# Designing a minibinder against an IrrE N-terminal-like protein

## The target and its site

The target is an IrrE N-terminal-like domain-containing protein from Candidatus Saccharibacteria, and the sequence used here may represent one domain of it.

Target sequence: MAKTSWLIEQLKASKDNPLNFTKGTTFGWDYSTHTVTYDPSRRKCDAYLLHEVGHAILGHQGYQTDTQLLEMERAAWDKARELADMYQIIIDDSDIEESLDTYRDWLHSRSLCPHCNSTGLQAASNHYRCAACQHEWRVNEARTCALRRYSTKKRSR

Starting binder, 65 residues: NFFMSSRERRIYNRASAEARRELRKQIRRKILDEFLKAAKKALKKGDMTPEEFRDYFIQVAILAA

Structure prediction before any mutation:
């Protein structure tokens, strides 16, 4: 069973990508500073650390669509599994699915029509149109705060 | 809260990890069927283009996976 400090030293030694590792209260990847943030107090910290390293190896910077975001998250988990096999770390498939479900729930709530509660089509970044009633709205970036939806003009389509 | 009813959520919150995954799969199938019905209606009415229908189907399938 690997300690997190041992794992970080292994990842640094790979030399494929110079990464900075910083302790914090969350897990994250910052492309601009090449920094992985991790929470060593979290149960199964090593799995979530490898997920963020997966983003780093894949060069993820941002996304344009909800579909792209979910594919990027799945790809990061696929990379994390490769790393976990290499360093003999166990990643439970249920933990991966639960992580992806947090994104699915968040993206779904953003896509709910405030007029009729049907699921909308993403028309642009943070912009949706209802499939049932054609109402349009924008959303804030609200992963960690209250979601807000702002009605916009109807589209003629 | 991935389209769960209150009863489904109570069952989910008390279930083992394996049972939780099975319940989510069932809910995802239900969600996809409902979304397809709405999108097909919009397409027939001309409120959605064929390209938008394709993008919507992919979006829903990924959200429901």
């Amino acid at each position: 069973m690997a300690k997190t400090s041992w794992l970080i030293e292994q990842l640094k030694a790979s030399k494929d990508n110079p990464l900075n590792f910083t302790k914090g209260t969350t897990f994250g990847w910052d492309y601009s500073t090449h920094t992985v943030t991790y929470d060593p107090s979290r149960r199964k910290c090593d799995a979530y650390l490898l997920h963020e390293v997966g983003h780093a190896i894949l060069g993820h910077q941002g996304y344009q669509t909800d579909t792209q975001l979910l594919e990027m998250e799945r790809a990061a988990w696929d990379k994390a599994r490769e790393l976990a096999d290499m360093y003999q770390i166990i990643i439970d498939d249920s933990d991966i699915e639960e992580s992806l479900d947090t994104y699915r729930d968040w993206l779904h709530s953003r896509s709910l029509c405030p007029h009729c509660n049907s699921t909308g089509l993403q028309a642009a970044s943070n912009h949706y149109r209802c499939a049932a009633c054609q109402h349009e709205w924008r959303v804030n970036e609200a992963r960690t705060c209250a979601l807000r939806r702002y009605s916009t003009k109807k589209r003629s389509r | 809260n991935f389209f769960m009813s209150s009863r489904e959520r109570r069952i989910y919150n008390r279930a083992s990890a394996e049972a939780r995954r099975e319940l989510r799969k069932q809910i995802r199938r239900k969600i996809l069927d409902e979304f397809l019905k709405a999108a097909k209606k919009a397409l027939k009415k001309g409120d959605m283009t064929p390209e938008e229908f394709r993008d919507y189907f992919i979006q829903v399938a990924i959200l429901a996976a």

The target's site includes a helical patch at Thr67 and Leu70, an acid-rich helix running through Glu98 to Ser111, and strands and loops from Ser118 to Gln134. The binder approaches it with its N-terminal loop, helices 2 and 3, and the loop joining those helices.

All structures and effects described here come from computer prediction, and none has been confirmed by experiment. Each design is compared with the working design, the best one found up to that point.

## Design 1: R24H

Assuming the binder acquires R24H, the complex is predicted to be less stable. Arg24, in binder helix 2, packs against the target's Asp101 and forms a salt bridge with it. Histidine is shorter and mostly uncharged, so it probably cannot replace that pairing, and the mutant cannot be placed on the target with confidence. Arg24 stays.

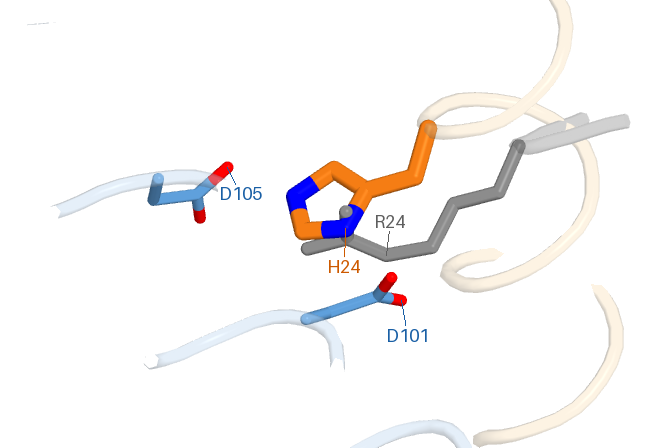
R24H near the target's Asp101 and Asp105, with the old side chain in gray, the new one in orange and target residues in blue. These views use one predicted model apiece and draw its polar contacts as dashes; the text counts only contacts that most of the models share.

## Design 2: V60L

Should V60L be made, predicted recognition of the target stays about the same. Val60, in binder helix 3, has no consistent target contact, and leucine only grazes the target's Leu121. The pose shifts: the binder's Phe35 trades the target's Thr119 for Leu121, its Leu63 gains Asp66, and its Tyr56 loses Gly120 and Ala131. These changes apparently cancel, and Val60 is retained.

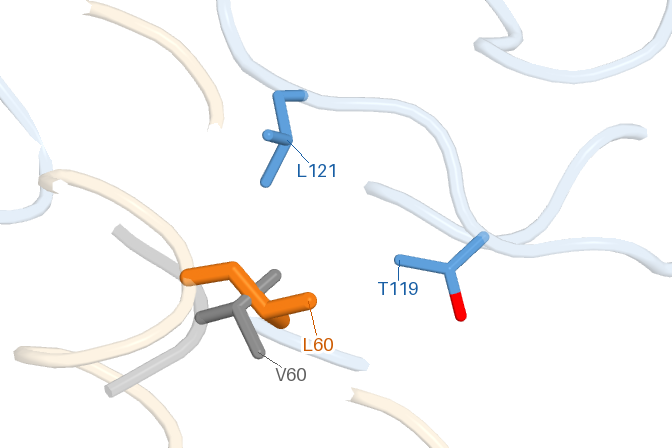
V60L beside the target's Thr119 and Leu121.

## Design 3: I62R

Were the binder to take on I62R, the expected result would be a loss of binding. Ile62, in binder helix 3, rests on the target's Thr67 and Leu70, while the arginine variant has no reliable pose. A long, charged side chain seems a poor match for this largely nonpolar patch. The mutation is dropped.

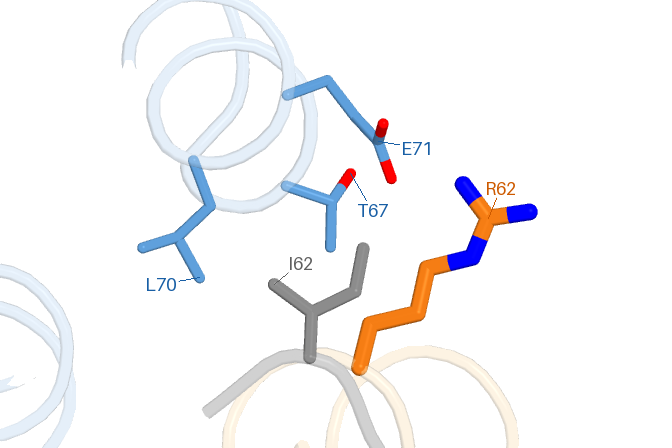
I62R with the target's Thr67, Leu70 and Glu71.

## Design 4: F2E

F2E leaves the binder's predicted potency essentially unchanged. Phe2, in its N-terminal loop, lies against the target's Asp105, whereas glutamate lies against Leu112. The binder's Phe35 also loses the target's Thr119. The loop seems able to accommodate very different chemistry by finding another partner. Phe2 remains.

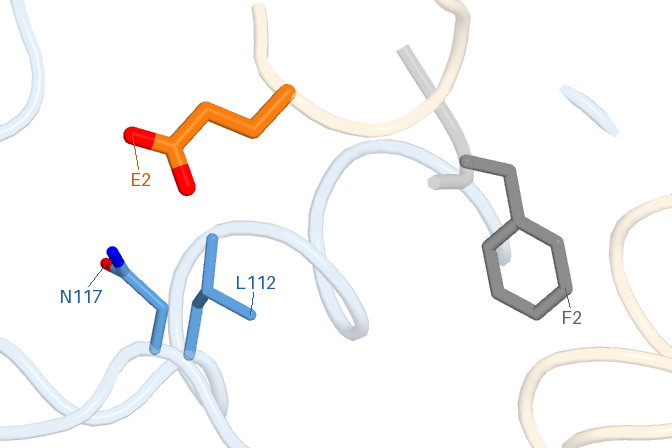
F2E near the target's Leu112 and Asn117, with the old binder laid onto the new pose.

## Design 5: E52P

With E52P, the binder's modelled hold on the target loosens sharply. Glu52, in binder helix 3, packs on the target's Leu121 and forms a salt bridge with its Arg129. Proline removes the charge and lacks the backbone NH used in helical hydrogen bonds. Either could explain why no convincing pose emerges. Glu52 is kept.

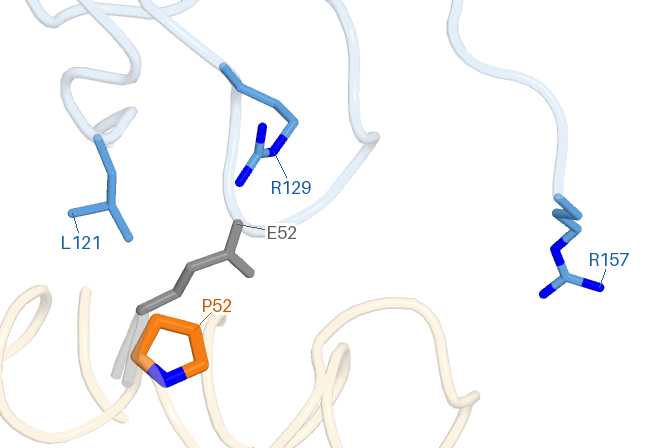
E52P with the target's Leu121, Arg129 and Arg157.

## Design 6: Y56Q

Swapped into the working design, Y56Q is predicted to impair binding severely. Tyr56, in binder helix 3, spreads across the target's Thr119, Gly120, Leu121 and Ala131. With glutamine, the placement becomes uncertain, probably because a narrow, flexible side chain cannot cover the same surface as an aromatic ring. Tyr56 stays.

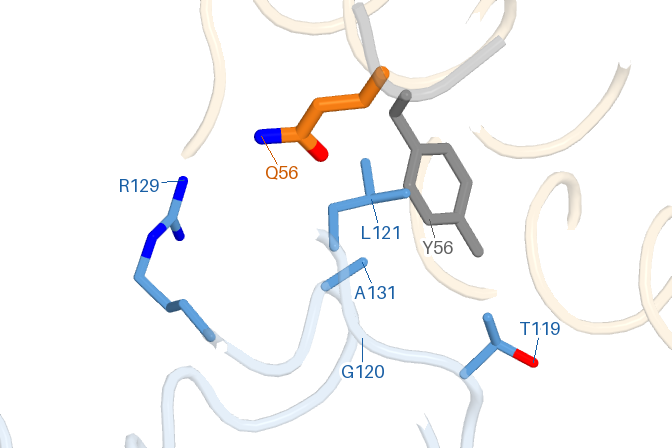
Y56Q among the target's Thr119, Gly120, Leu121, Arg129 and Ala131.

## Design 7: D47L

Assuming the binder acquires D47L, the complex is predicted to be more stable. Position 47 lies in the loop between binder helices 2 and 3, and both aspartate and leucine pack on the target's Gln134. Since the partner is unchanged, the gain may come from nonpolar packing that avoids the cost of stripping water from a charge. D47L enters the working design.

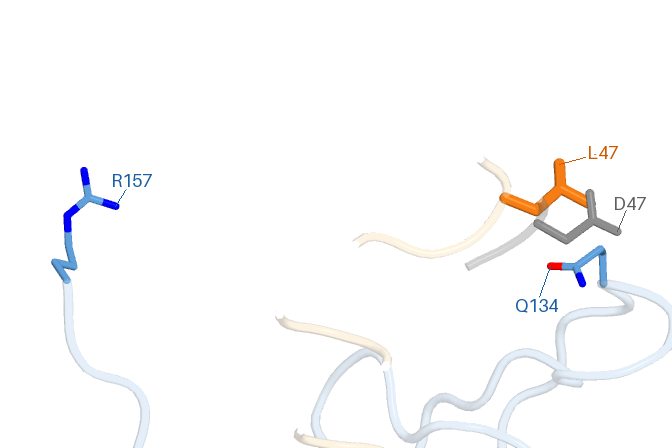
D47L near the target's Gln134 and Arg157.

## Design 8: K30E

Should K30E be made, recognition is expected to deteriorate. Neither lysine nor glutamate at this position in binder helix 2 keeps a steady target contact, and the binder's Gln59 even gains packing on the target's Thr67. The contacts do not explain the loss. Lys30 is retained.

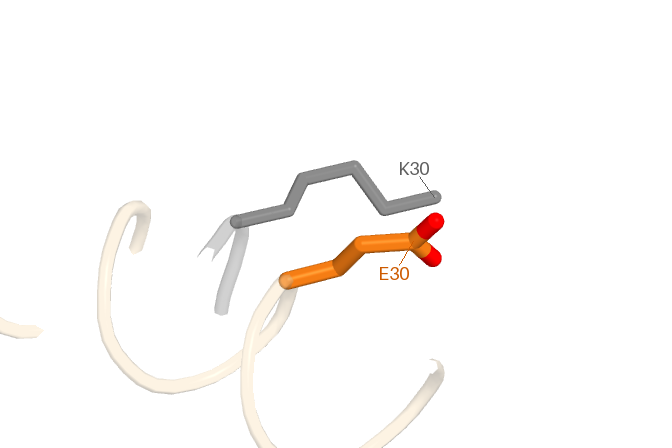
K30E, with no target residue close enough to be drawn.

## Design 9: L63F

Were the binder to take on L63F, predicted binding would weaken. Leu63, near the end of binder helix 3, packs against the target's Arg104 and Leu107. Phenylalanine is also hydrophobic, yet gives no trustworthy pose, which suggests that shape matters here as well. Leu63 stays.

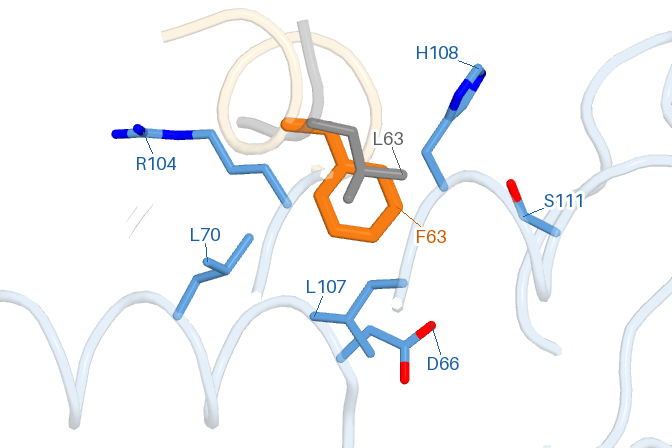
L63F among the target's Asp66, Leu70, Arg104, Leu107, His108 and Ser111.

## Design 10: E52D

E52D renders the binder less potent in the prediction. The binder's Glu52 reaches the target's Leu121 and Arg129, but with aspartate the complex cannot be modelled confidently. The charge is conserved, so the likely problems are the shorter reach and aspartate's weaker preference for helices. Glu52 again remains.

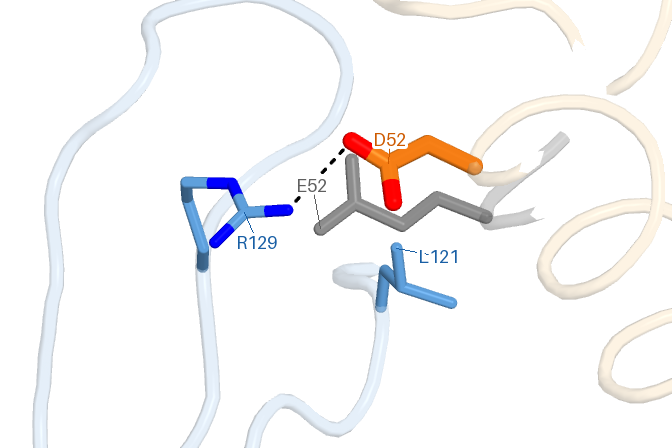
E52D beside the target's Leu121 and Arg129.

## Design 11: I31N

With I31N, the computed hold on the target is about the same. Ile31, in binder helix 2, has no lasting target contact, while asparagine meets the target's His108. The binder's Phe3 moves from that histidine to Asn117, its Arg21 packs on the target's Glu98, and its Lys25 forms a salt bridge with Asp101. Additional contacts need not mean better predicted binding, and Ile31 is kept.

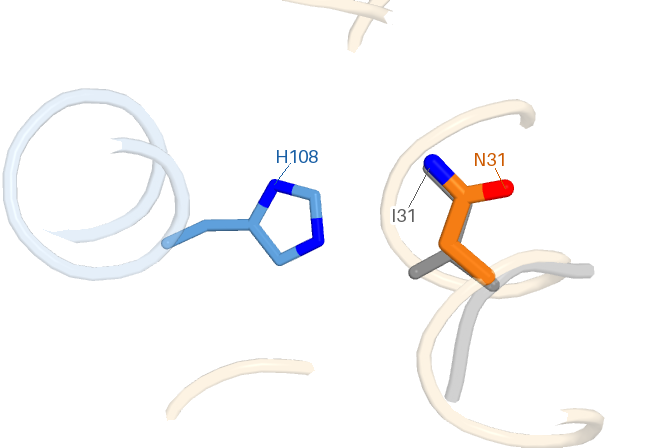
I31N next to the target's His108, with the old binder laid onto the new pose.

## Design 12: F2L

Swapped into the working design, F2L does little to predicted binding. The binder's loop residue exchanges packing on the target's Asp105 for packing on Ser109. Together with F2E, this suggests that position 2 has no particular need for an aromatic ring. The working design is unchanged.

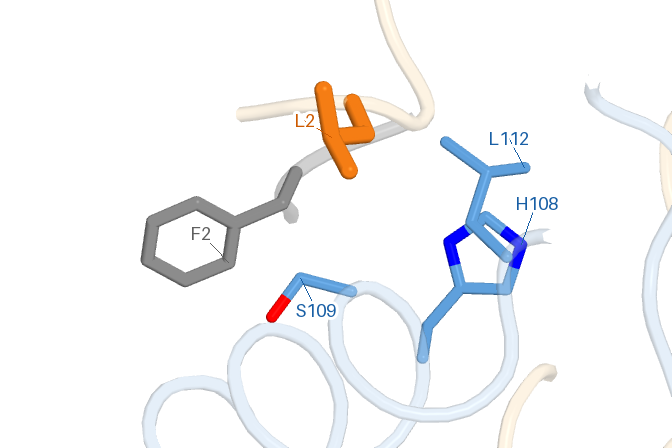
F2L near the target's His108, Ser109 and Leu112, with the old binder laid onto the new pose.

## Design 13: L47K and I62P

Assuming the binder acquires L47K and I62P, the complex is predicted to be far less stable. Beforehand, the binder's Leu47 packs on the target's Gln134, and its Ile62 on Thr67 and Leu70. Afterwards, there is no dependable pose. Lysine returns a charge to the loop and proline may distort helix 3, but their effects cannot be separated. Both are discarded.

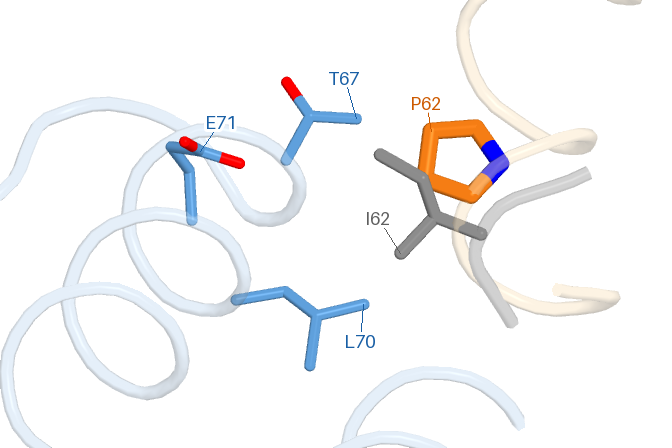
I62P with the target's Thr67, Leu70 and Glu71.

## Design 14: F3M and L63V

Should F3M and L63V be made, predicted recognition deteriorates greatly. The binder's Phe3, in the N-terminal loop, packs on the target's His108, and its Leu63 on Arg104 and Leu107. The double mutant's position is uncertain. Methionine lacks the flat ring, and valine is shorter and less suited to helices, so either or both may be responsible. Neither is kept.

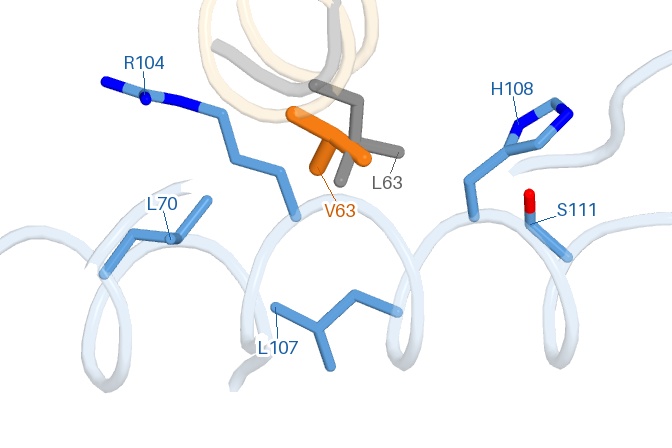
L63V among the target's Leu70, Arg104, Leu107, His108 and Ser111.

## Design 15: A38I and A39G

Were the binder to take on A38I and A39G, both in helix 2, predicted binding would improve. Ala38 touches the target's Ala132, and isoleucine extends that packing to Ala131. Position 39 has no steady target contact before or after, while the binder's Phe35 gains the target's His108. Better coverage of the alanines is a plausible explanation, although neither mutation is tested alone. Both are carried forward.

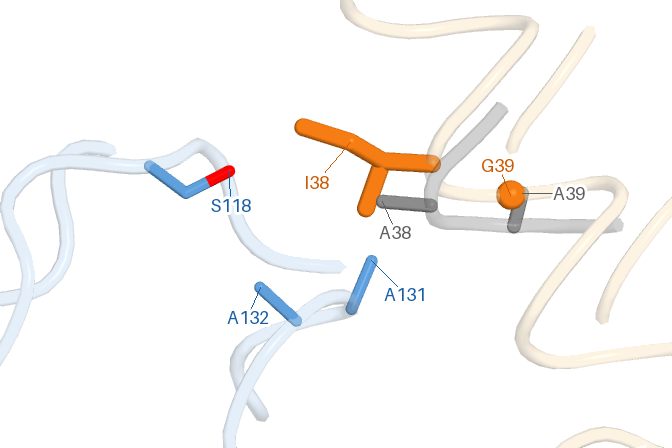
A38I and A39G near the target's Ser118, Ala131 and Ala132.

## Design 16: R28N

R28N leaves the binder about equally potent in the prediction. Arg28, in binder helix 2, forms a salt bridge with the target's Asp101 but also sits near its like-charged Arg104. Asparagine gives up both attraction and repulsion, which may offset each other. The binder's Arg20 also gains a salt bridge to the target's Glu98, and its Ile62 a backbone hydrogen bond with the target's Arg104. Arg28 remains.

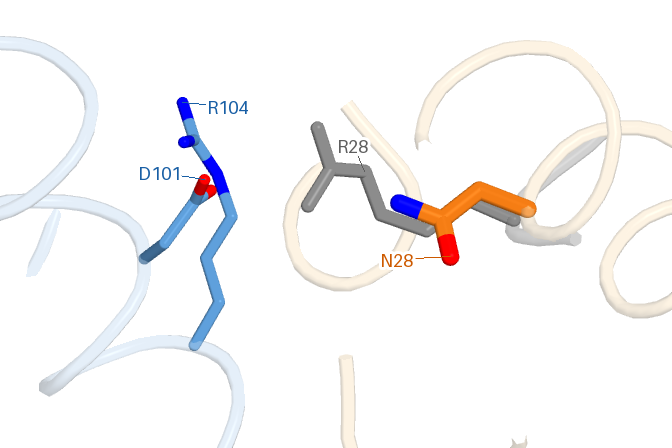
R28N beside the target's Asp101 and Arg104.

## Design 17: F35A

With F35A, the binder's modelled hold tightens. Phe35, in binder helix 2, packs on the target's His108 and Thr119, and alanine retains only Thr119. The binder's Tyr56 gains a hydrogen bond to the backbone of that threonine, while its Arg24 loses packing on the target's Asp101. Removing the ring may let the binder settle more favorably against the target's loop. F35A joins the working design.

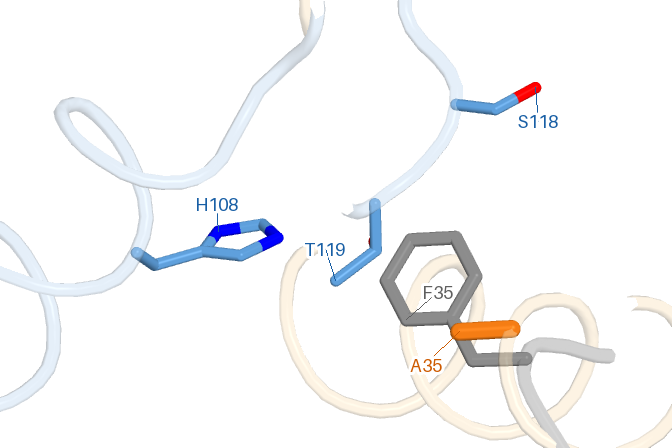
F35A with the target's His108, Ser118 and Thr119.

## Design 18: V60S

Swapped into the working design, V60S hardly alters predicted binding. The binder's Val60 now brushes the target's Thr119, and serine loses even that touch. The binder's Phe2 and Phe3 gain packing on the target's Ser109 and Asp105, respectively. As with V60L, position 60 appears peripheral. Val60 stays.

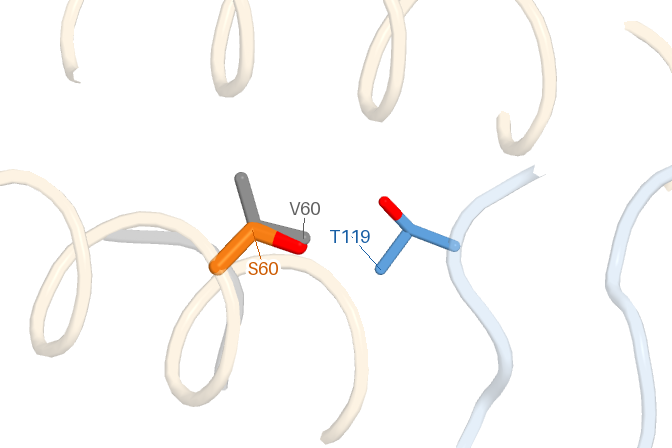
V60S near the target's Thr119.

## Design 19: A35G

Assuming the binder acquires A35G, the complex is predicted to be more stable. The binder's Ala35 packs on the target's Thr119, whereas glycine makes only glancing contact. No new contact accounts for the gain, and glycine usually destabilizes helices. Still, the progression from phenylalanine through alanine to glycine suggests that clearance matters more than packing here. A35G is kept.

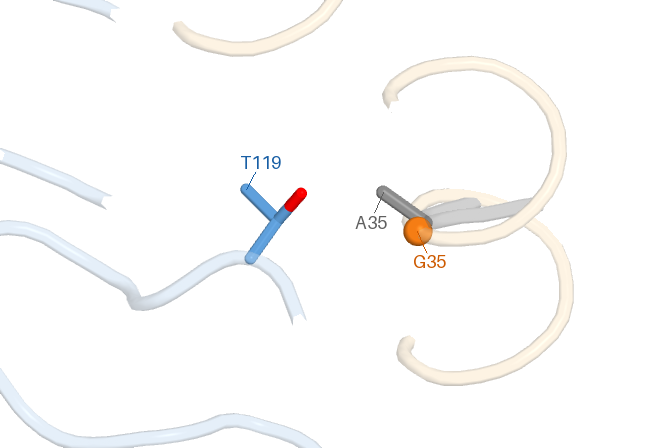
A35G beside the target's Thr119.

## The final design

Design 19 is the best overall, with a confidently modelled interface and far better predicted binding than the start. Relative to the starting binder, it carries F35G, A38I, A39G and D47L.

Final sequence: NFFMSSRERRIYNRASAEARRELRKQIRRKILDEGLKIGKKALKKGLMTPEEFRDYFIQVAILAA

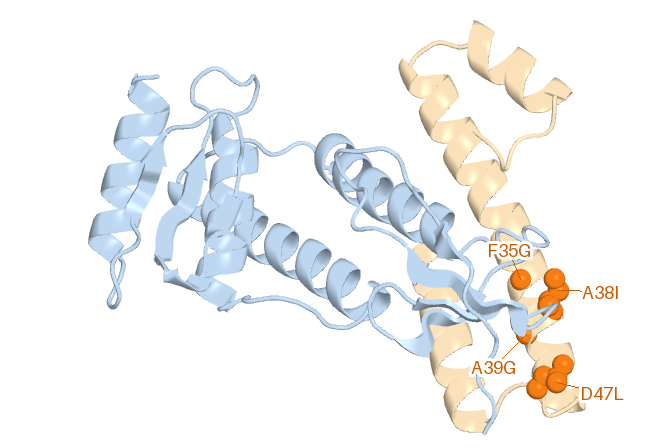
The whole final complex, with the target in pale blue, the binder in pale orange and the side chains that differ from the start as orange spheres.

## What this target wants from a binder

The predictions favor an interface built on binder helix 3. Position 56 suits tyrosine, which covers the target's Thr119 to Leu121 and Ala131. Position 52 suits an acid with glutamate's reach to the target's Arg129. Aliphatic side chains fit at positions 62 and 63, with isoleucine against the target's Thr67 and Leu70 and leucine against Arg104 and Leu107. The binder's Gln59 hydrogen-bonds to the target backbone at Gly120 and Gln122, though no mutation tests its importance.

Along binder helix 2, the predictions favor arginine at 24 and as little side chain as possible at 35. In the final model, the binder's Arg21, Arg24, Lys25 and Arg28 pair with the acidic row of target residues Glu98, Asp101 and Asp105, although Arg28 appears replaceable. Leucine is favored at binder position 47, against the target's Gln134, and Ile38 with Gly39 is favored as a pair. Binder positions 2, 31 and 60 tolerate the substitutions tried.

The predictions argue against proline in binder helix 3, a shorter acid at 52, glutamine at 56, arginine at 62 and phenylalanine at 63. They also disfavor histidine at 24 and glutamate at 30, even though the latter has no steady contact with the target.